# Refining a minibinder against UPF0102 protein G01um101430_65

The target is the bacterial UPF0102 protein G01um101430_65. Its site combines a strand edge with a neighbouring helical surface.

Target sequence: MQGKQLGSFGEKIAENFLKKRGYKILDRNYYSKFAAGPLRGEVDIVAKRDNVISFIEVKTLLSQEAFLPEDKVDWKKQRKLVRTAESWLMKNRIPLESPWQIDVVAIITDFSRKSAKIRHFKNAIC

Starting binder, 63 residues: SLNVKFRFTVTLEPKKVGDVDEVTAFFDKEPEGGETVDENDPEVKEILILGMLENAAKAVANL

Computed backbone of the complex, before any changes:
């Protein structure tokens, strides 16, 4: 399986899923301009609904793995996501005290069951 | 590379599990030309997985 193609379709699925639920897509594949090297983070989708900005991490998993609500983004990844989200807010002149959150959209394919499950975990990083 | 196209039929099942929004896509597929294909062939599996994901994206867009 080509990982680039899998991730690209996963992001497309997540975008369509979010749009159907009333989200407005503000940005895609954002990288912080203020970090370099291993500290540089990426946010897959930036979206807005009900005056709340959500920074979305998209995870696309093959059939041998399950993504459960208690599965957590590792601590270092969490810090990168928060820093990248704050960078995006500052770049767009949005106050950091504005309501925003970090979400996960998991896409779990199961070839043997001929199914794919799309799950949206809101406010997944506290 | 294989030159086989598949027709996908997708059924969506939306569900809310606590605070988690969920949609499950179920796929039925068949070769468009009526060909017999080996689904264990790695190249066929790749075509099928990518086709499932592409059609899931289209189906979710039309929910």
């Amino acid at each position: 399986m080509q990982g680039k193609q899998l991730g690209s379709f996963g992001e497309k699925i997540a975008e369509n899923f979010l749009k159907k639920r009333g989200y407005k897509i503000l940005d895609r594949n954002y990288y912080s301009k203020f970090a370099a090297g291993p500290l540089r983070g990426e946010v897959d989708i930036v979206a807005k609904r009900d005056n709340v900005i959500s920074f979305i991490e998209v995870k696309t998993l093959l059939s041998q793995e399950a993504f459960l609500p208690e599965d957590k983004v590792d601590w270092k990844k969490q810090r990168k996501l928060v820093r990248t989200a704050e960078s995006w807010l500052m770049k767009n002149r949005i106050p950091l005290e504005s309501p925003w959150q970090i979400d996960v959209v998991a896409i779990i394919t199961d070839f043997s069951r001929k199914s794919a499950k799309i799950r949206h975990f809101k406010n997944a990083i506290c | 590379s294989l030159n086989v196209k598949f027709r996908f039929t997708v059924t969506l099942e939306p569900k809310k599990v606590g605070d988690v929004d969920e949609v499950t896509a179920f796929f039925d597929k068949e070769p468009e030309g009526g060909e017999t294909v080996d689904e264990n062939d790695p190249e066929v599996k790749e075509i099928l997985i990518l086709g499932m994901l592409e059609n899931a994206a289209k189906a979710v867009a039309n929910l």

At the start, the binder's second strand pairs with the target's backbone between Lys114 and His120, while its helix lies against target residues including Phe9, Ile13 and Phe111. Every structure and effect described here is computed, not measured. Each step alters the parent, meaning the best design so far.

## Step 1

How does changing Val60 to Leu and Leu63 to Gln affect predicted affinity?

Prediction: It probably raises it greatly, and this design becomes the parent. Near the end of the binder's helix, Leu60 meets target Ile13, whereas valine met target Asn16 and Phe17. Terminal Gln63 stays against target Lys20 but loses a backbone hydrogen bond to it. Leucine's longer reach may suit the nonpolar isoleucine, but neither change is tested alone.

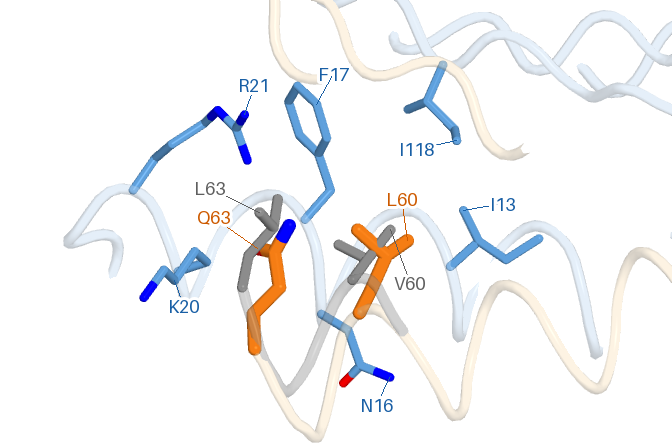
Val60 to Leu and Leu63 to Gln, with old side chains gray, new ones orange, and target residues including Ile13, Asn16, Phe17 and Lys20 blue. In every panel, a dashed line is a polar contact in that particular model; the text follows the consensus of the predictions, so the two can differ.

## Step 2

Is modelled binding lower or higher after changing Glu39 to Lys, Leu48 to Phe and Leu60 to Val?

Prediction: Much lower, so the parent stays. In the helix, Phe48 keeps target Phe111 and adds target Lys114, while Val60 returns to its original partners. Loop residue 39 remains peripheral. Crowding at 48 or added positive charge near target Lys114 could contribute.

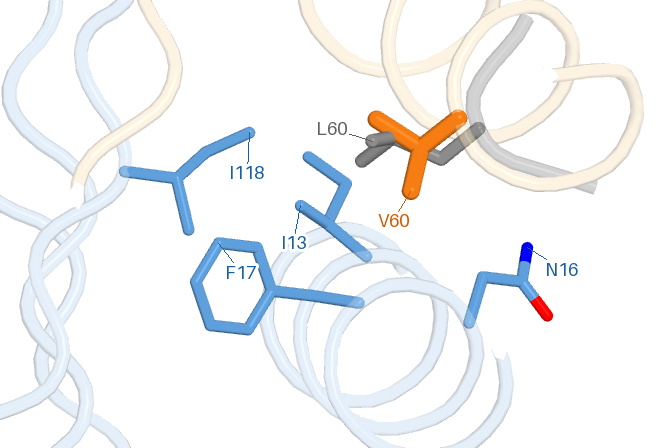
Leu60 to Val, with target Ile13, Asn16, Phe17 and Ile118.

## Step 3

Do Met52 to His, Leu53 to Phe and Ala61 to Asn push predicted affinity up or down?

Prediction: Sharply down, and the parent stands. Its Leu53 sits among target Leu6, Phe9, Ile13 and Thr109, and its Met52 touches target Ser115. A rigid ring may not fit where leucine does, but the three new helix residues cannot be placed reliably enough to tell.

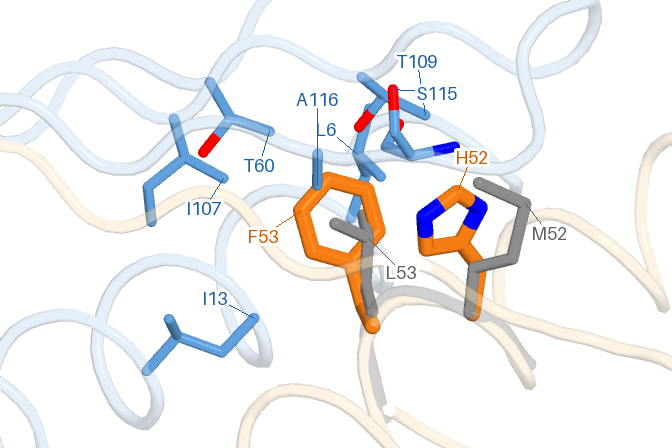
Leu53 to Phe and Met52 to His, near target Leu6, Ile13, Thr109 and Ser115.

## Step 4

Is the variant with Leu2 to Lys, Glu46 to Phe and Glu54 to Ala expected to bind worse?

Prediction: Yes, worse, and it is dropped. In the helix, Phe46 still touches target Gln2 but loses glutamate's hydrogen bond to that residue's backbone and its contact with target Met1. Ala54 retains target Phe9, and binder residue 2 has no lasting partner. The cause cannot be assigned to one change.

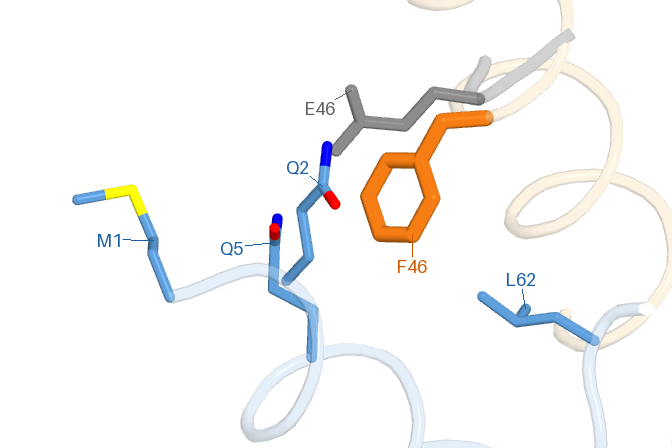
Glu46 to Phe, beside target Met1, Gln2 and Gln5.

## Step 5

Can Pro14 to Ser with Val17 to Glu be regarded as beneficial for predicted binding?

Prediction: No, the pair is detrimental and is not kept. Both lie in the binder's first strand, where residue 14 only grazes target Arg21, before and after, and Glu17 just reaches target Arg119. These contacts do not explain the loss.

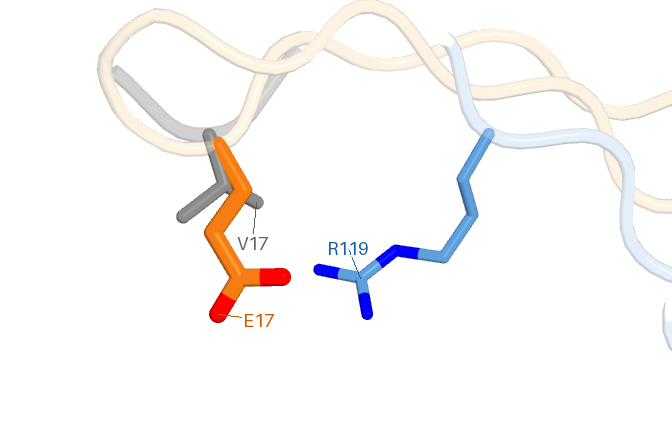
Val17 to Glu, with target Arg119.

## Step 6

What do Val17 to Glu and Phe26 to Arg do to computed affinity?

Prediction: They probably lower it, so the parent remains. Glu17 now forms a salt bridge with target Arg119. On the second strand, however, Phe26 rested against target Ser115, and arginine hardly engages it. Lost packing, or a positive charge beside target Lys114, may outweigh the bridge.

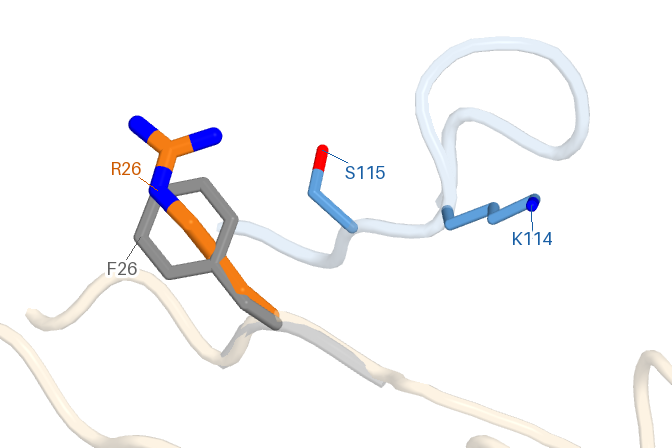
Phe26 to Arg, beside target Lys114 and Ser115.

## Step 7

Is predicted binding lower or higher after changing Lys45 to Trp and Leu48 to Phe?

Prediction: Far lower, and neither is kept. Both helix positions still touch target Phe111, now joined by binder Ile49, and Phe48 also reaches target Lys114. Phe48 has appeared in two large losses, suggesting that a ring fits poorly here despite the added contact.

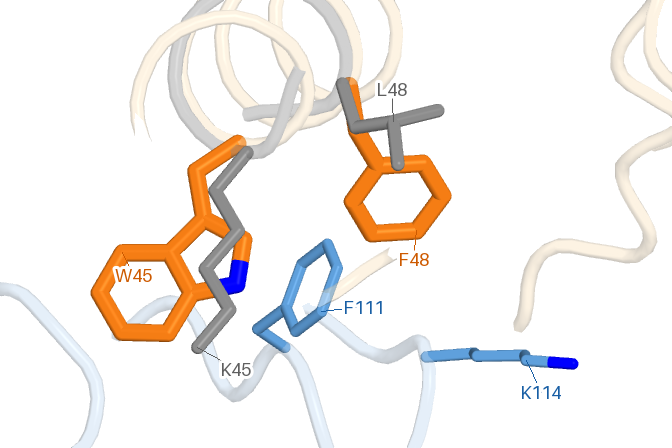
Lys45 to Trp and Leu48 to Phe, with target Phe111 and Lys114.

## Step 8

Would you expect Asp21 to Leu, Ala25 to Ser and Glu46 to Asn to move affinity up or down?

Prediction: Steeply down, leaving the parent in place. Its Asp21 and Ala25 make backbone hydrogen bonds to target His120 and Ala116, and its Glu46 bonds to the backbone of target Gln2. Asp21 also forms a salt bridge with target Lys122, which leucine cannot do. That may matter, but the variant's placement is too uncertain to show it.

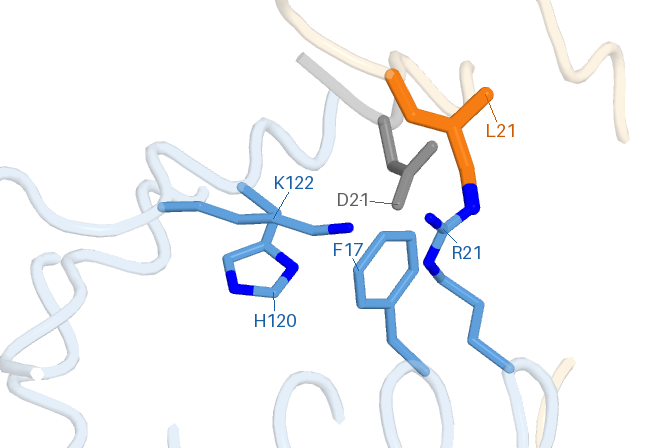
Asp21 to Leu, among target Phe17, Arg21, His120 and Lys122.

## Step 9

Is the variant with Thr24 to Trp and Ala25 to Leu predicted to bind worse?

Prediction: Yes, worse, so it is set aside. On the pairing strand, Trp24 gains packing with target Lys117, and Leu25 with target Ala116 and Ile118. Meanwhile binder Leu53 loses target Thr109, hinting that the added bulk displaces the helix.

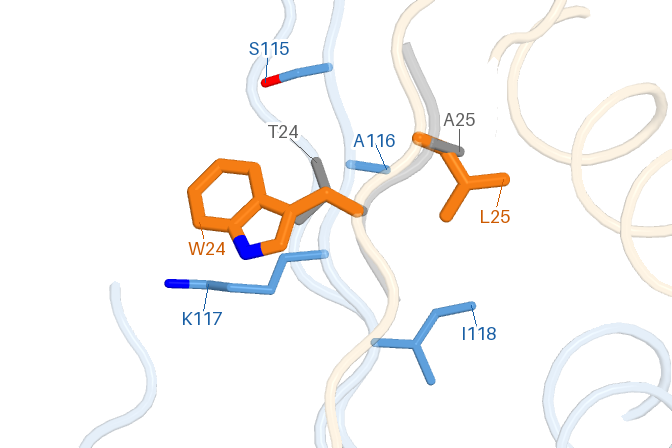
Thr24 to Trp and Ala25 to Leu, along target Ser115 through Ile118.

## Step 10

Can Asn3 to Asp, Lys29 to Trp and Asn55 to Gln be considered beneficial for modelled binding?

Prediction: Yes, strongly, and all three enter the new parent. On the second strand, Lys29 held a positive charge close to target Lys114. Tryptophan removes that charge and lies against both that lysine and target Phe111. Binder residues 3 and 55 make no stable target contact, so Trp29 is the likeliest contributor, though it is not isolated.

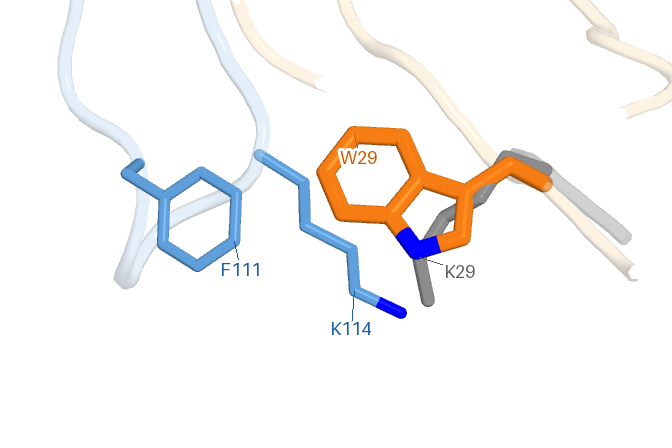
Lys29 to Trp, with target Phe111 and Lys114.

## Step 11

How do Ala25 to Leu, Leu48 to Trp and Glu54 to Asp alter predicted affinity?

Prediction: They probably lower it greatly, and the parent is retained. Trp48 spreads from target Phe111 onto Asp110 and Lys114, while Asp54 keeps target Phe9. Leu25 preserves its backbone bond, but binder Phe27 loses target Ala116 and binder Leu53 again loses target Thr109. Bulk at 25 or 48 may disturb neighbouring packing.

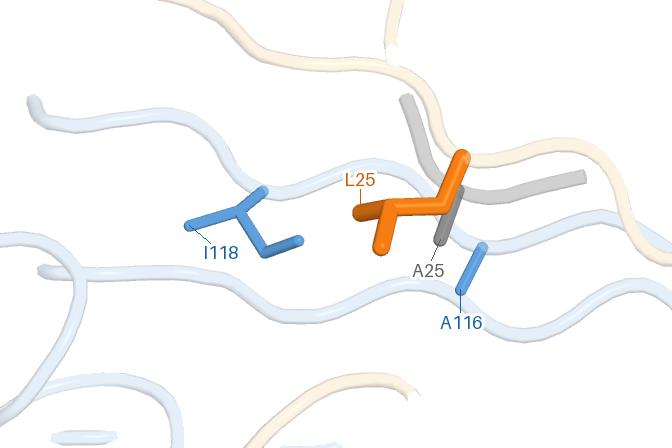
Ala25 to Leu, beside target Ala116 and Ile118.

## Step 12

Is computed binding lower or higher after changing Asp19 to Gly and Leu53 to Pro?

Prediction: Lower, so the parent stays. Pro53 keeps target Leu6 and Phe9 but gives up Ile13 and Thr109, and binder Leu50 loses target Phe9. Loop residue 19 has no steady partner. Proline's short reach and tendency to distort helices offer a plausible explanation.

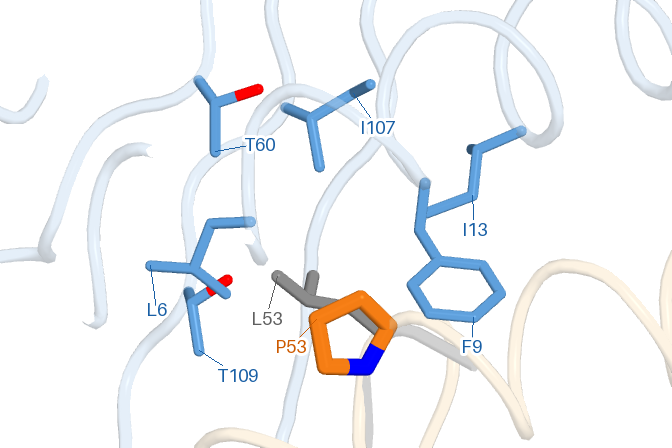
Leu53 to Pro, among target Leu6, Phe9, Ile13 and Thr109.

## Step 13

Do Glu46 to Phe and Glu54 to Ser push expected affinity up or down?

Prediction: Neither direction, it seems, and the parent is unchanged. Phe46 trades target Met1 for Leu6 while keeping target Gln2, and Ser54 still touches target Phe9. Neither helix glutamate appears essential in this parent.

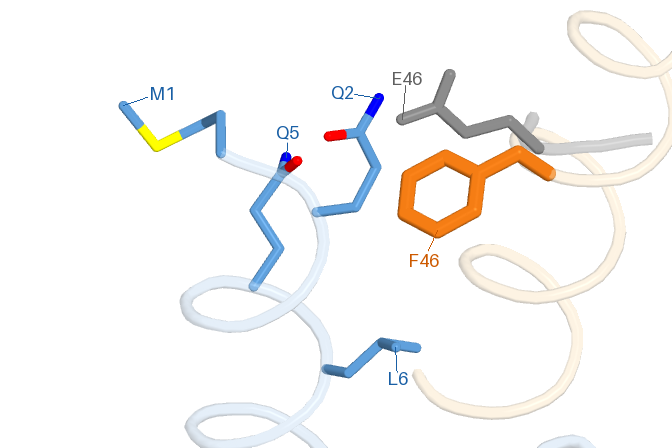
Glu46 to Phe, with target Met1, Gln2, Gln5 and Leu6.

## Step 14

Is the variant with Glu54 to Ser and Leu60 to Val expected to bind worse?

Prediction: No, about equally, and the parent stands. Ser54 retains target Phe9, while Val60 exchanges target Ile13 for Phe17 and keeps target Asn16. This tolerance cautions against crediting leucine alone for step 1.

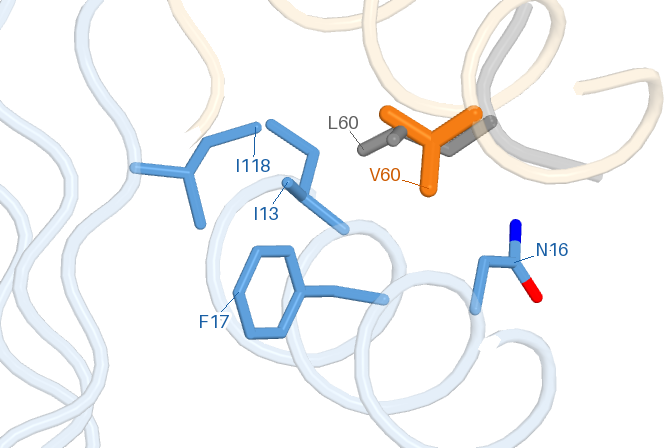
Leu60 to Val, near target Ile13, Asn16 and Phe17.

## Step 15

Can Val23 to Tyr, Glu54 to Asp and Ala61 to Lys be regarded as helping predicted binding?

Prediction: No, they are detrimental together and are dropped. Tyr23 keeps its strand pairing and target Phe17, and adds packing with target Lys20 and Ile118. Binder Gln63 loses that lysine and binder Met52 loses target Ser115, while contacts at 54 and 61 are unchanged. The larger ring may crowd its neighbours.

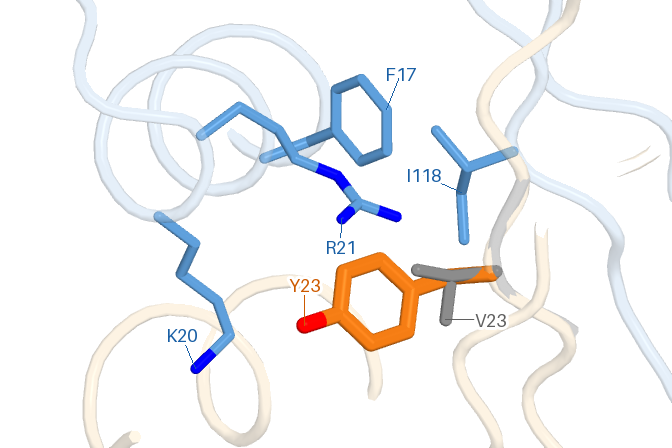
Val23 to Tyr, with target Phe17, Lys20, Arg21 and Ile118.

## Step 16

How do Thr9 to Ser, Val17 to Glu and Thr36 to Val affect modelled affinity?

Prediction: They probably leave it unchanged, so the parent remains. Binder residues 9 and 36, in the first strand and a loop, lack steady target partners. Glu17 again bridges to target Arg119 without evident benefit, perhaps because water competes for both charges.

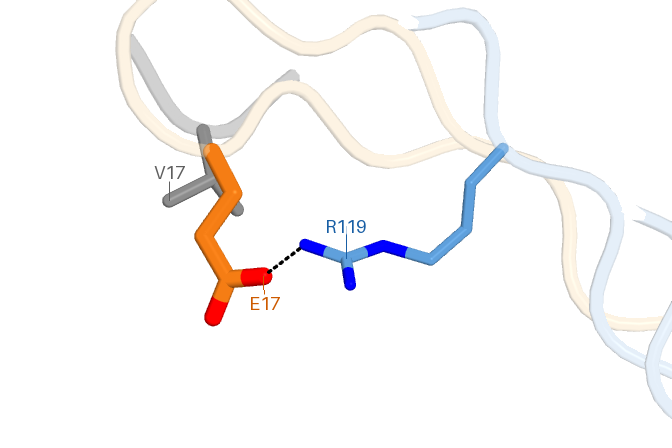
Val17 to Glu, beside target Arg119.

## Step 17

Is predicted binding lower or higher after changing Val20 to Glu and Glu54 to Asp?

Prediction: Neither; it is essentially the same, and the parent is kept. Strand residue 20 still lies against target Phe121, and helix residue 54 against target Phe9. Both contacts seem to tolerate different side chains.

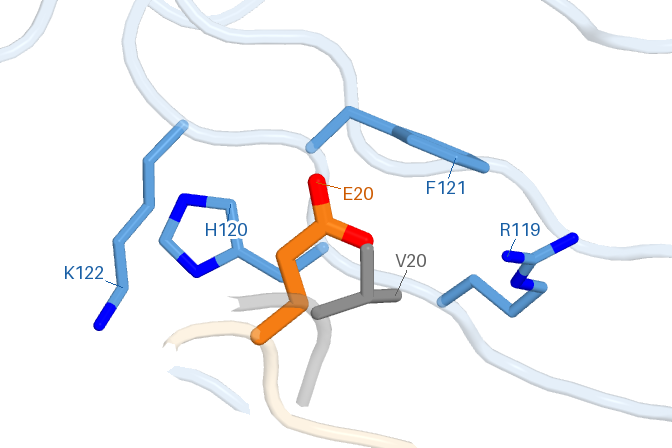
Val20 to Glu, along target Arg119 through Lys122.

## What the target wants

The best design comes from step 10 and is predicted to bind far better than the start. It carries Asn3 to Asp, Lys29 to Trp, Asn55 to Gln, Val60 to Leu and Leu63 to Gln.

Final sequence: SLDVKFRFTVTLEPKKVGDVDEVTAFFDWEPEGGETVDENDPEVKEILILGMLEQAAKALANQ

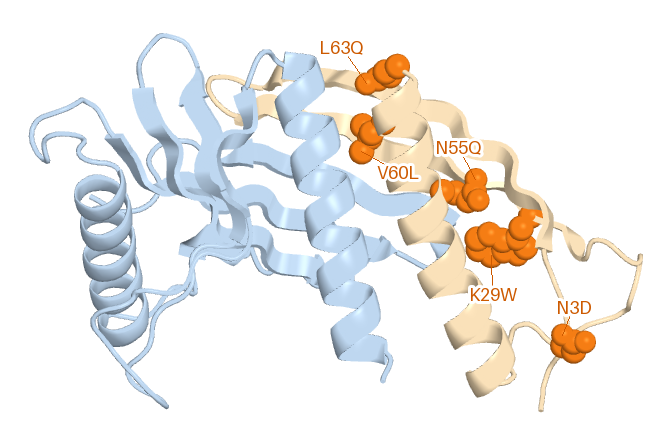
The final complex, with the target pale blue, the binder pale orange and side chains that differ from the start as orange spheres.

Because changes always came in groups, preferences at single positions are inferences. The predictions favor a strand whose residues 21, 23, 25 and 27 pair with the target's backbone, with Asp21 near target Lys122, compact Val23 and Ala25, and Phe26 retained. They favor tryptophan over lysine at 29, beside target Phe111 and Lys114.

On the helix, they favor leucine at 48 against target Phe111, and at 53 among target Leu6, Phe9, Ile13 and Thr109. In the final design, position 60 accepts leucine or valine, and positions 20, 46 and 54 allow some variety. The predictions discourage rings at 23 and 48, bulk at 25, arginine at 26, and proline or phenylalanine at 53, even where the new side chain touches more of the target.